# Side-chain substitutions in a minibinder against a bacterial GDP-mannose pyrophosphatase

The target was a bacterial GDP-mannose pyrophosphatase.

Target sequence: MAPDIRTTATRIVYENRWMRVREDAIERRDGSQGIYGVVEKTDFAVIAPIDDGLIHLVEQYRYPVQGRYWELPQGSWEDAPGTDPLELARAELREETGLTAQTMLHVGHLYECYGYSTQGYHIYLARGLRPGKAQRESTEQDMVSRAFPVEEALAMISDGLIKDAATVAALGLLRLKGLM

Starting binder sequence: EEPDYDKLIEVYRWAKERYARQGRALYGFDPDDPDERAKAAELGVDLSDYDEDTLARAAARYLRSQ

The two are predicted to dock like this:
Amino acid sequence: MAPDIRTTATRIVYENRWMRVREDAIERRDGSQGIYGVVEKTDFAVIAPIDDGLIHLVEQYRYPVQGRYWELPQGSWEDAPGTDPLELARAELREETGLTAQTMLHVGHLYECYGYSTQGYHIYLARGLRPGKAQRESTEQDMVSRAFPVEEALAMISDGLIKDAATVAALGLLRLKGLM
Amino acid sequence: EEPDYDKLIEVYRWAKERYARQGRALYGFDPDDPDERAKAAELGVDLSDYDEDTLARAAARYLRSQ
């Protein structure tokens, strides 16, 4: 089956350790031509650690928006893009919160901003939580983790204290599936 | 060793009600808040004796009882 839009040429216009930006020449079904800018980033994992009516969040500074916000534990391994999403999720949970989980249920996969980026994320529900020692990266020294009652974390979303779209989407999907 | 959840729940209920009268929302305990500490002290409780998970459990128990 021919795709709705065909790539006719590709060039990398910017690259660093975390992302590539390409500009593609494209052809539509009617033969018209155009360009498409694409930000390539590896997928990340988002983990909702929920036990006993509590949800564990992290707070960190987000340089592009120059603010600190609460969010679900999340992260990626830019140097290992083929890593099993479950392995990544377990590692990020332990590194950011110190928690391990007896169960990690895959809830879904969503795209971050598919109008211009390839990046998606896998969502996991973590239960049977056990505390342990966090092992935050050197760039995560400001990160804090804390448990909140689930209903108050949801109120933080509706009240604008949580601004991470992936966190809101993950919790929304959990609610829609009756998992929360 | 068992946390006194009944007293912690009472502190949290009081704090939620106080915030509500002011048109504000409280998201989990704020154990550094002087008013929460003072209320806890009235009940013989020092909030600094409890880790964040214990306080979060007390808050969650209150909310489930509503």

All structures and outcomes reported here were computed by prediction, and none was measured.

## The binder's loop and the helices on either side

The first variant, Y27L, replaced a tyrosine in the binder's loop that lay against the target's Ala155, Met156, Asp159 and Leu161 and formed a hydrogen bond with Asp159. It scored below the starting design, and no reliable binding mode was predicted. Leucine is hydrophobic, but it probably could not stand in for both a broad ring and a hydroxyl group.

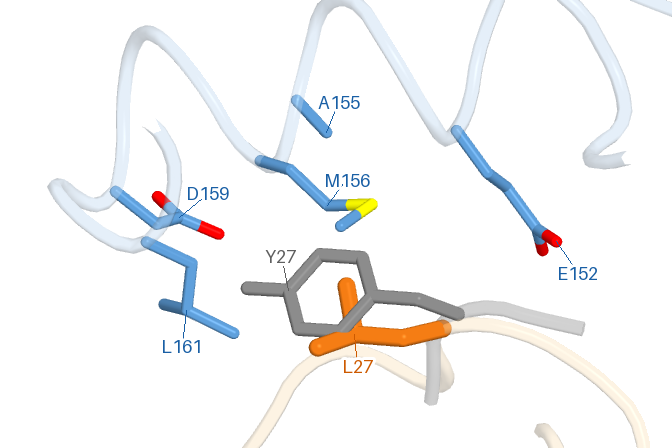
Y27L overlaid on the earlier pose near the target's Ala155, Met156, Asp159 and Leu161, with the old side chain in gray, the new one in orange and target residues in blue. In every panel, a dashed line is a polar contact in that particular model; only those that persist from model to model count as bonds in the text.

L63R altered a leucine in the binder's third helix that rested on the target's Pro149 and Glu152. The predicted effect was negative, and the binder's placement became uncertain. Although arginine could in principle pair with a glutamate, the nonpolar contact with the proline may have been worth more.

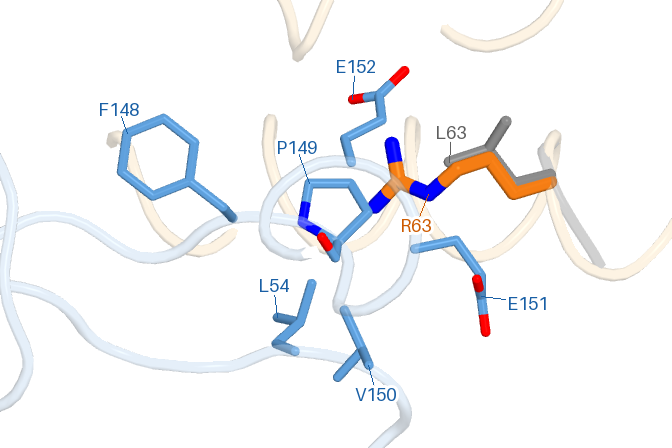
L63R overlaid on the earlier pose, with the target's Pro149, Glu151 and Glu152.

Y27D returned to the loop tyrosine that spanned the target's Ala155 to Leu161 patch. This variant also scored below the starting design and lacked a dependable pose. Aspartate offers little nonpolar surface, and its charge would be expected to repel the target's Asp159.

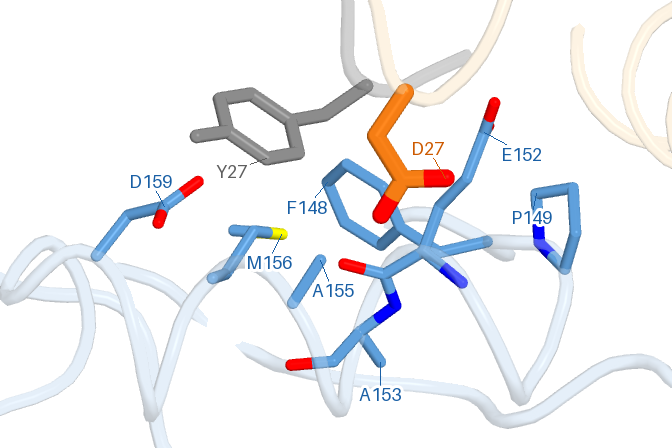
Y27D overlaid on the earlier pose, with the target's Ala155, Met156 and Asp159.

In the binder's first helix, K16A removed a lysine that formed a salt bridge with the target's Glu152. The substitution was expected to hurt binding, and the complex could not be modelled with confidence. Alanine has neither the charge nor the reach for that bridge, which was the likely cause.

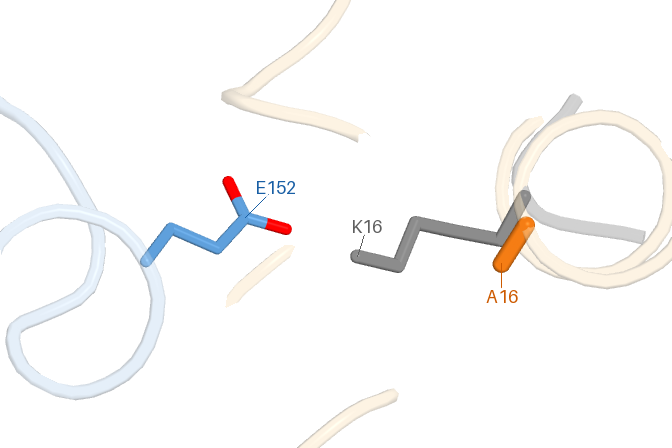
K16A beside the target's Glu152.

F29D changed a loop phenylalanine whose backbone was hydrogen-bonded to the target's Arg146. It scored below the starting design, with no clear docking position. Since aspartate retains the same backbone groups, the lost contact is not a direct explanation; the ring may have helped hold the loop in shape.

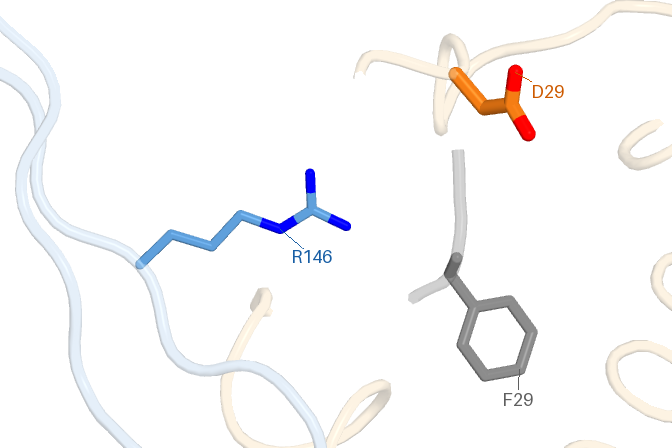
F29D overlaid on the earlier pose, with the target's Arg146.

L63K placed lysine where the binder's leucine met the target's Pro149 and Glu152. Again the predicted effect was negative and the pose unreliable. With both basic residues faring poorly, the position appeared to prefer nonpolar packing to a positive charge, despite the glutamates nearby.

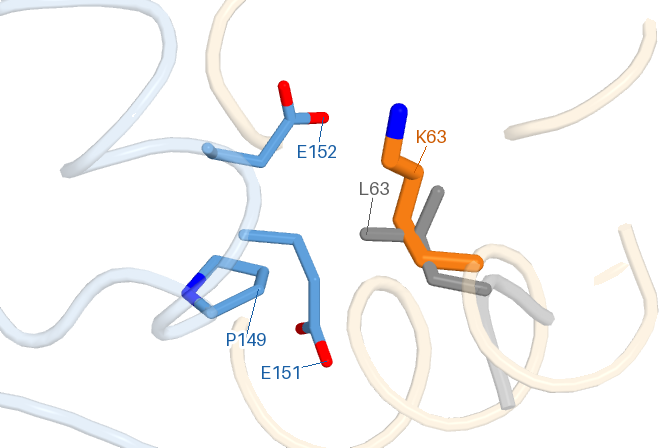
L63K among the target's Pro149, Glu151 and Glu152.

## Around the target's Arg146 and along the binder's first helix

E52W substituted a glutamate in the binder's third helix that only grazed the target's Ser145 and Arg146. The variant scored above the starting design and became the running best. The new tryptophan lay against Arg146, plausibly because a large aromatic face suits the flat, charged end of an arginine. This gain came even though the binder's Tyr12 stopped packing against the target's Glu152, and the backbone hydrogen bonds from the binder's Gly28 and Phe29 to Glu152 and Arg146, respectively, were lost.

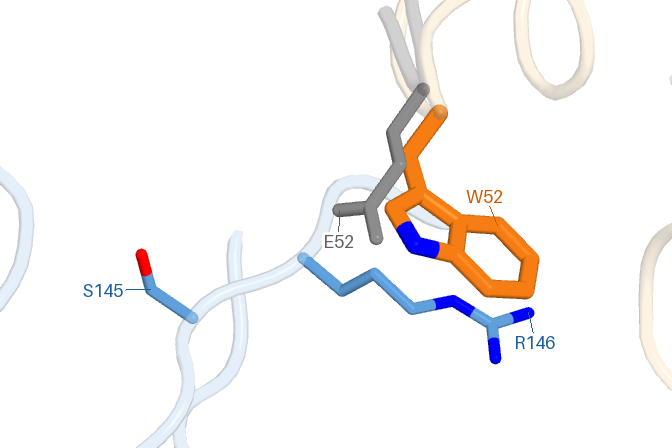
E52W beside the target's Ser145 and Arg146.

Y12L, made with Trp52 in place, removed a first-helix tyrosine that still donated a hydrogen bond to the target's Glu152. It scored far below the running best, and no trustworthy complex emerged. Leucine cannot make that bond, so the result suggested, as K16A had, that Glu152 needed its polar partners.

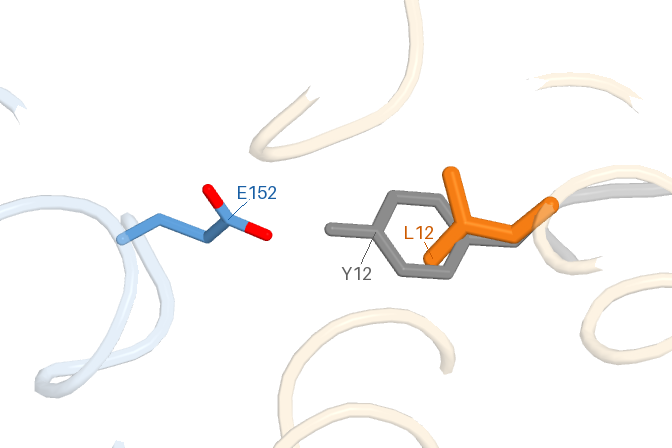
Y12L overlaid on the earlier pose, with the target's Glu152.

R21E reversed the charge of a first-helix residue that had no consistent contact with the target. The predicted effect was positive, and the substitution joined E52W in the running best. Glu21 made no consistent contact either, but the backbone hydrogen bonds of the binder's Gly28 and Phe29 returned, and its Ala56 gained packing against the target's Leu54. Any benefit was presumably indirect, and the contacts did not show how it arose.

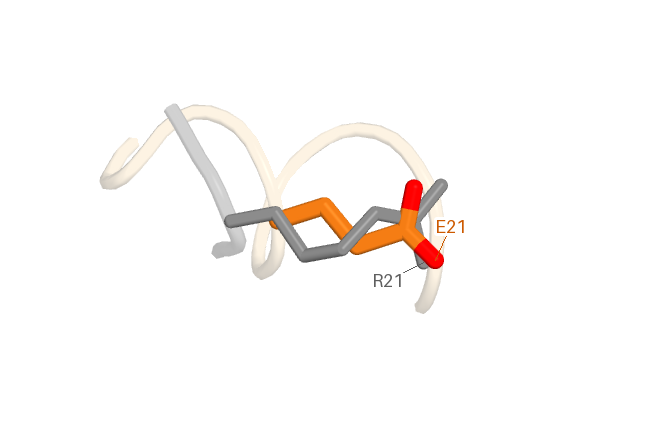
R21E, with no target residue close enough to be drawn.

## The target's hydrophobic patches and neighboring strands

Y27M put methionine in place of the binder tyrosine that covered the target's Ala155, Met156 and Leu161 and bonded to Asp159. The variant scored far below the running best and could not be placed reliably. A long, flexible nonpolar chain thus did not replace tyrosine any more than leucine or aspartate had. All three lacked both the ring and the hydroxyl, so the contributions of these two features could not be separated.

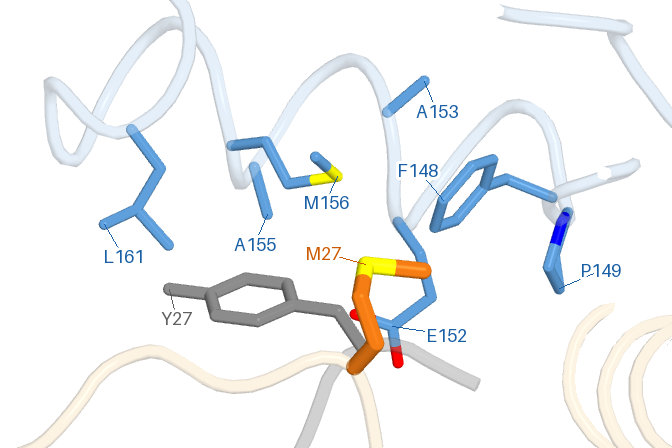
Y27M near the target's Ala155, Met156 and Leu161.

A56F enlarged a third-helix alanine that sat against the target's Leu54 and Ala147. This was expected to hurt binding severely, and the prediction gave no convincing pose. The helix probably approached the target's strands too closely here to leave room for a phenyl ring.

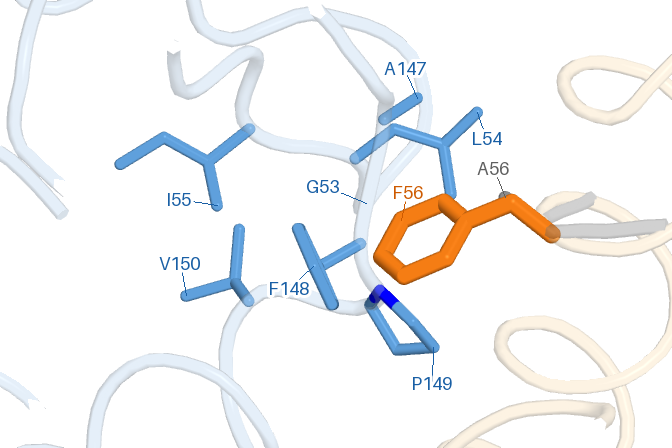
A56F overlaid on the earlier pose, with the target's Leu54, Ala147 and Pro149.

R57E changed the next residue of the binder, an arginine that by this stage formed a salt bridge with the target's Asp52. The predicted effect was strongly negative, leaving the binding mode uncertain. The substitution would have turned an attractive pair into two neighboring acids, and their repulsion may have mattered more than the missing bridge.

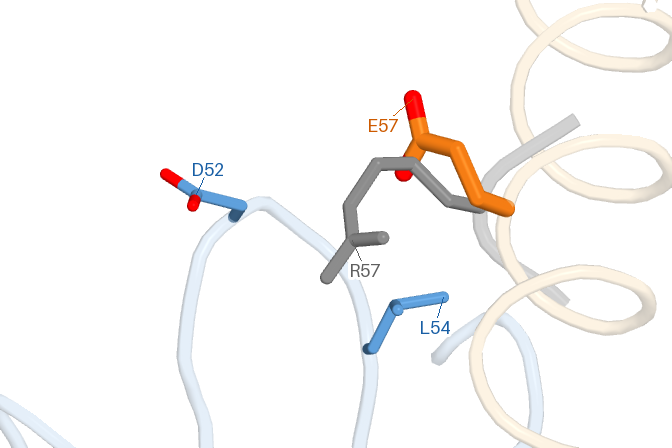
R57E beside the target's Asp52 and Leu54.

D53L replaced a third-helix aspartate that lightly brushed the target's Leu54, His56 and Ala147. It scored above the running best and was carried forward with E52W and R21E. Leucine touched the same residues just as lightly, while the binder's Ala59 gained packing against the target's Pro149 and its Arg57 lost the bridge to the target's Asp52. Removing a charge beside a largely nonpolar surface may have helped the helix settle, although the contacts at position 53 did not themselves explain the gain.

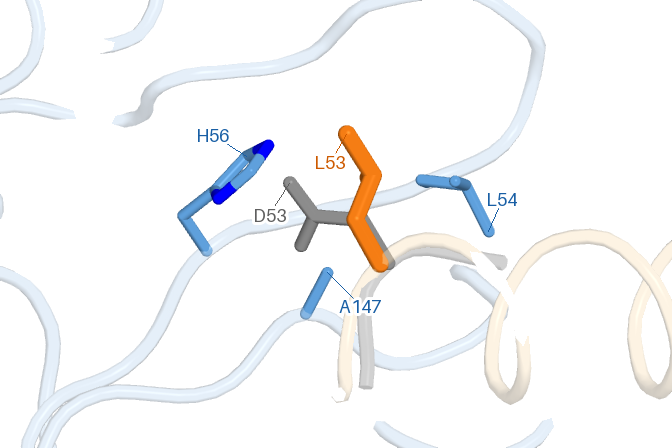
D53L near the target's Leu54, His56 and Ala147.

## The target's Arg146 strand and Asp52 loop

G28L added a side chain to a glycine in the binder's loop whose backbone was hydrogen-bonded to the target's Glu152. The variant scored far above the running best and took its place. Leu28 packed against the target's Arg146 and Phe148, probably filling space that glycine had left empty. That burial seemed to outweigh the loss of the backbone hydrogen bonds at binder positions 28 and 29, and of the packing between the binder's Tyr12 and the target's Glu152, which had reappeared in the meantime.

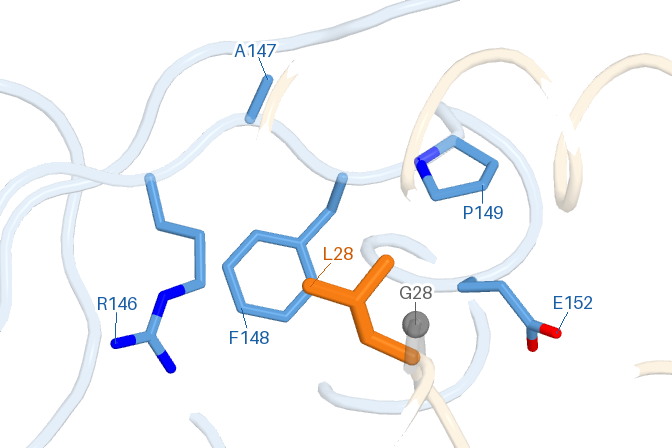
G28L with the target's Arg146, Phe148 and Glu152.

W52Q exchanged the binder tryptophan lying on the target's Arg146 for glutamine. It scored far below the running best, so tryptophan was retained. Gln52 nevertheless packed against Arg146 and Ala147 and hydrogen-bonded to the Ala147 backbone, and the binder's Arg57 regained its bridge to the target's Asp52. The added contacts did not account for the decline. Since tryptophan had outscored both glutamate and glutamine, its broad aromatic surface was probably what counted.

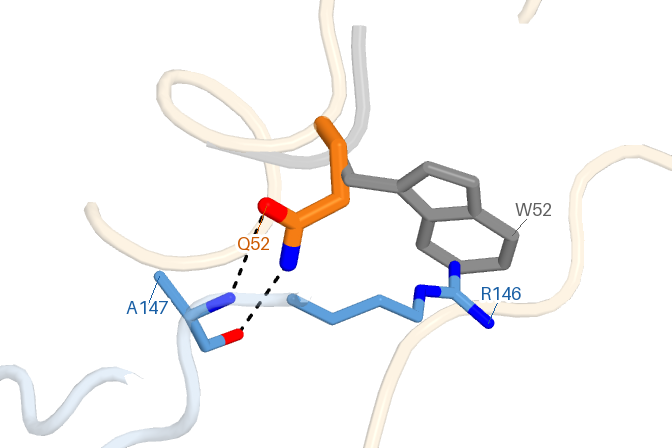
W52Q beside the target's Arg146 and Ala147.

R64K shortened an arginine near the end of the binder's third helix. Initially hydrogen-bonded to the backbone of the target's Asp52, it now only skimmed that residue. The predicted effect was neutral, and the running best kept its arginine. Lys64 made no lasting contact with the target, consistent with a peripheral position at which either basic residue would serve.

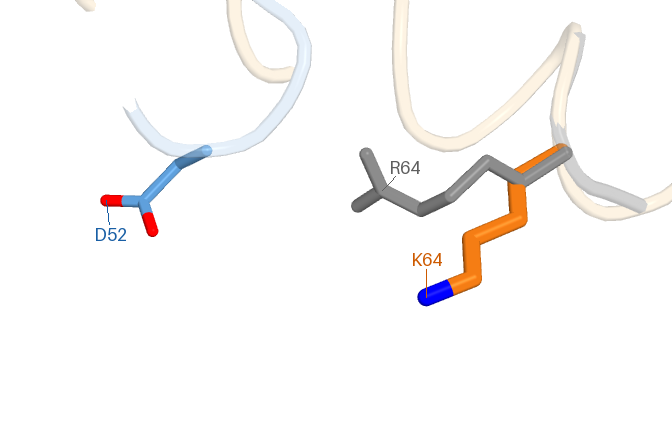
R64K near the target's Asp52.

## The resulting interface

The best design overall carried R21E/G28L/E52W/D53L. It scored far above the starting design, and its interface was predicted with confidence.

Final binder sequence: EEPDYDKLIEVYRWAKERYAEQGRALYLFDPDDPDERAKAAELGVDLSDYDWLTLARAAARYLRSQ

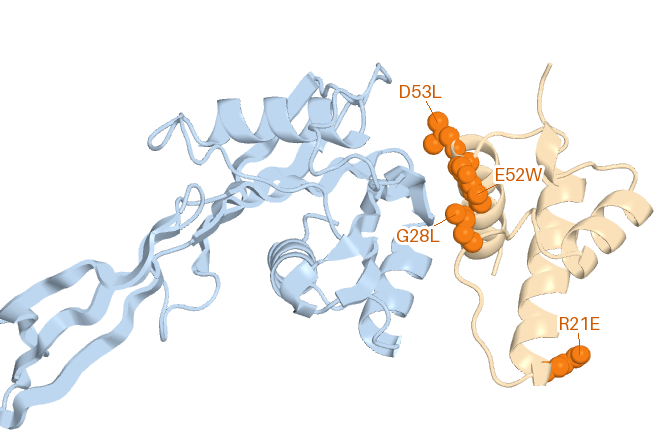
The whole final complex, with the target in pale blue, the binder in pale orange and side chains that differ from the start as orange spheres.

The predictions favored a binder that combined nonpolar packing with a few well-placed polar groups. The target's Ala155, Met156, Asp159 and Leu161 were best served by tyrosine at binder position 27, which supplied both a ring and a hydrogen bond. The target's Glu152 called for a hydrogen-bond donor and a positive charge, provided by the binder's Tyr12 and Lys16. Around the target's Arg146 and Phe148, bulky hydrophobic residues were preferred, with leucine at binder position 28 giving the largest predicted gain and tryptophan favored at position 52.

Along the binder's third helix, the modelled fit relied on a small Ala56 against the target's Leu54 and Ala147, and on Ala59, Ala60 and Leu63 against the target's Pro149; the alanines at 59 and 60 were never varied. Leucine at binder position 53 and glutamate at 21 were favored for less evident reasons, and position 64 accepted lysine as readily as arginine.

The predictions disfavored removing the polar partners of the target's Glu152, introducing acids at binder positions 27, 29 or 57, placing a large ring at 56, and putting a positive charge at 63. They did not require every polar contact, as the best design had given up both loop backbone hydrogen bonds and the Arg57 salt bridge. On this target, covering the surface around Arg146 and Phe148 while preserving the contacts to Glu152 and Asp159 was expected to help most.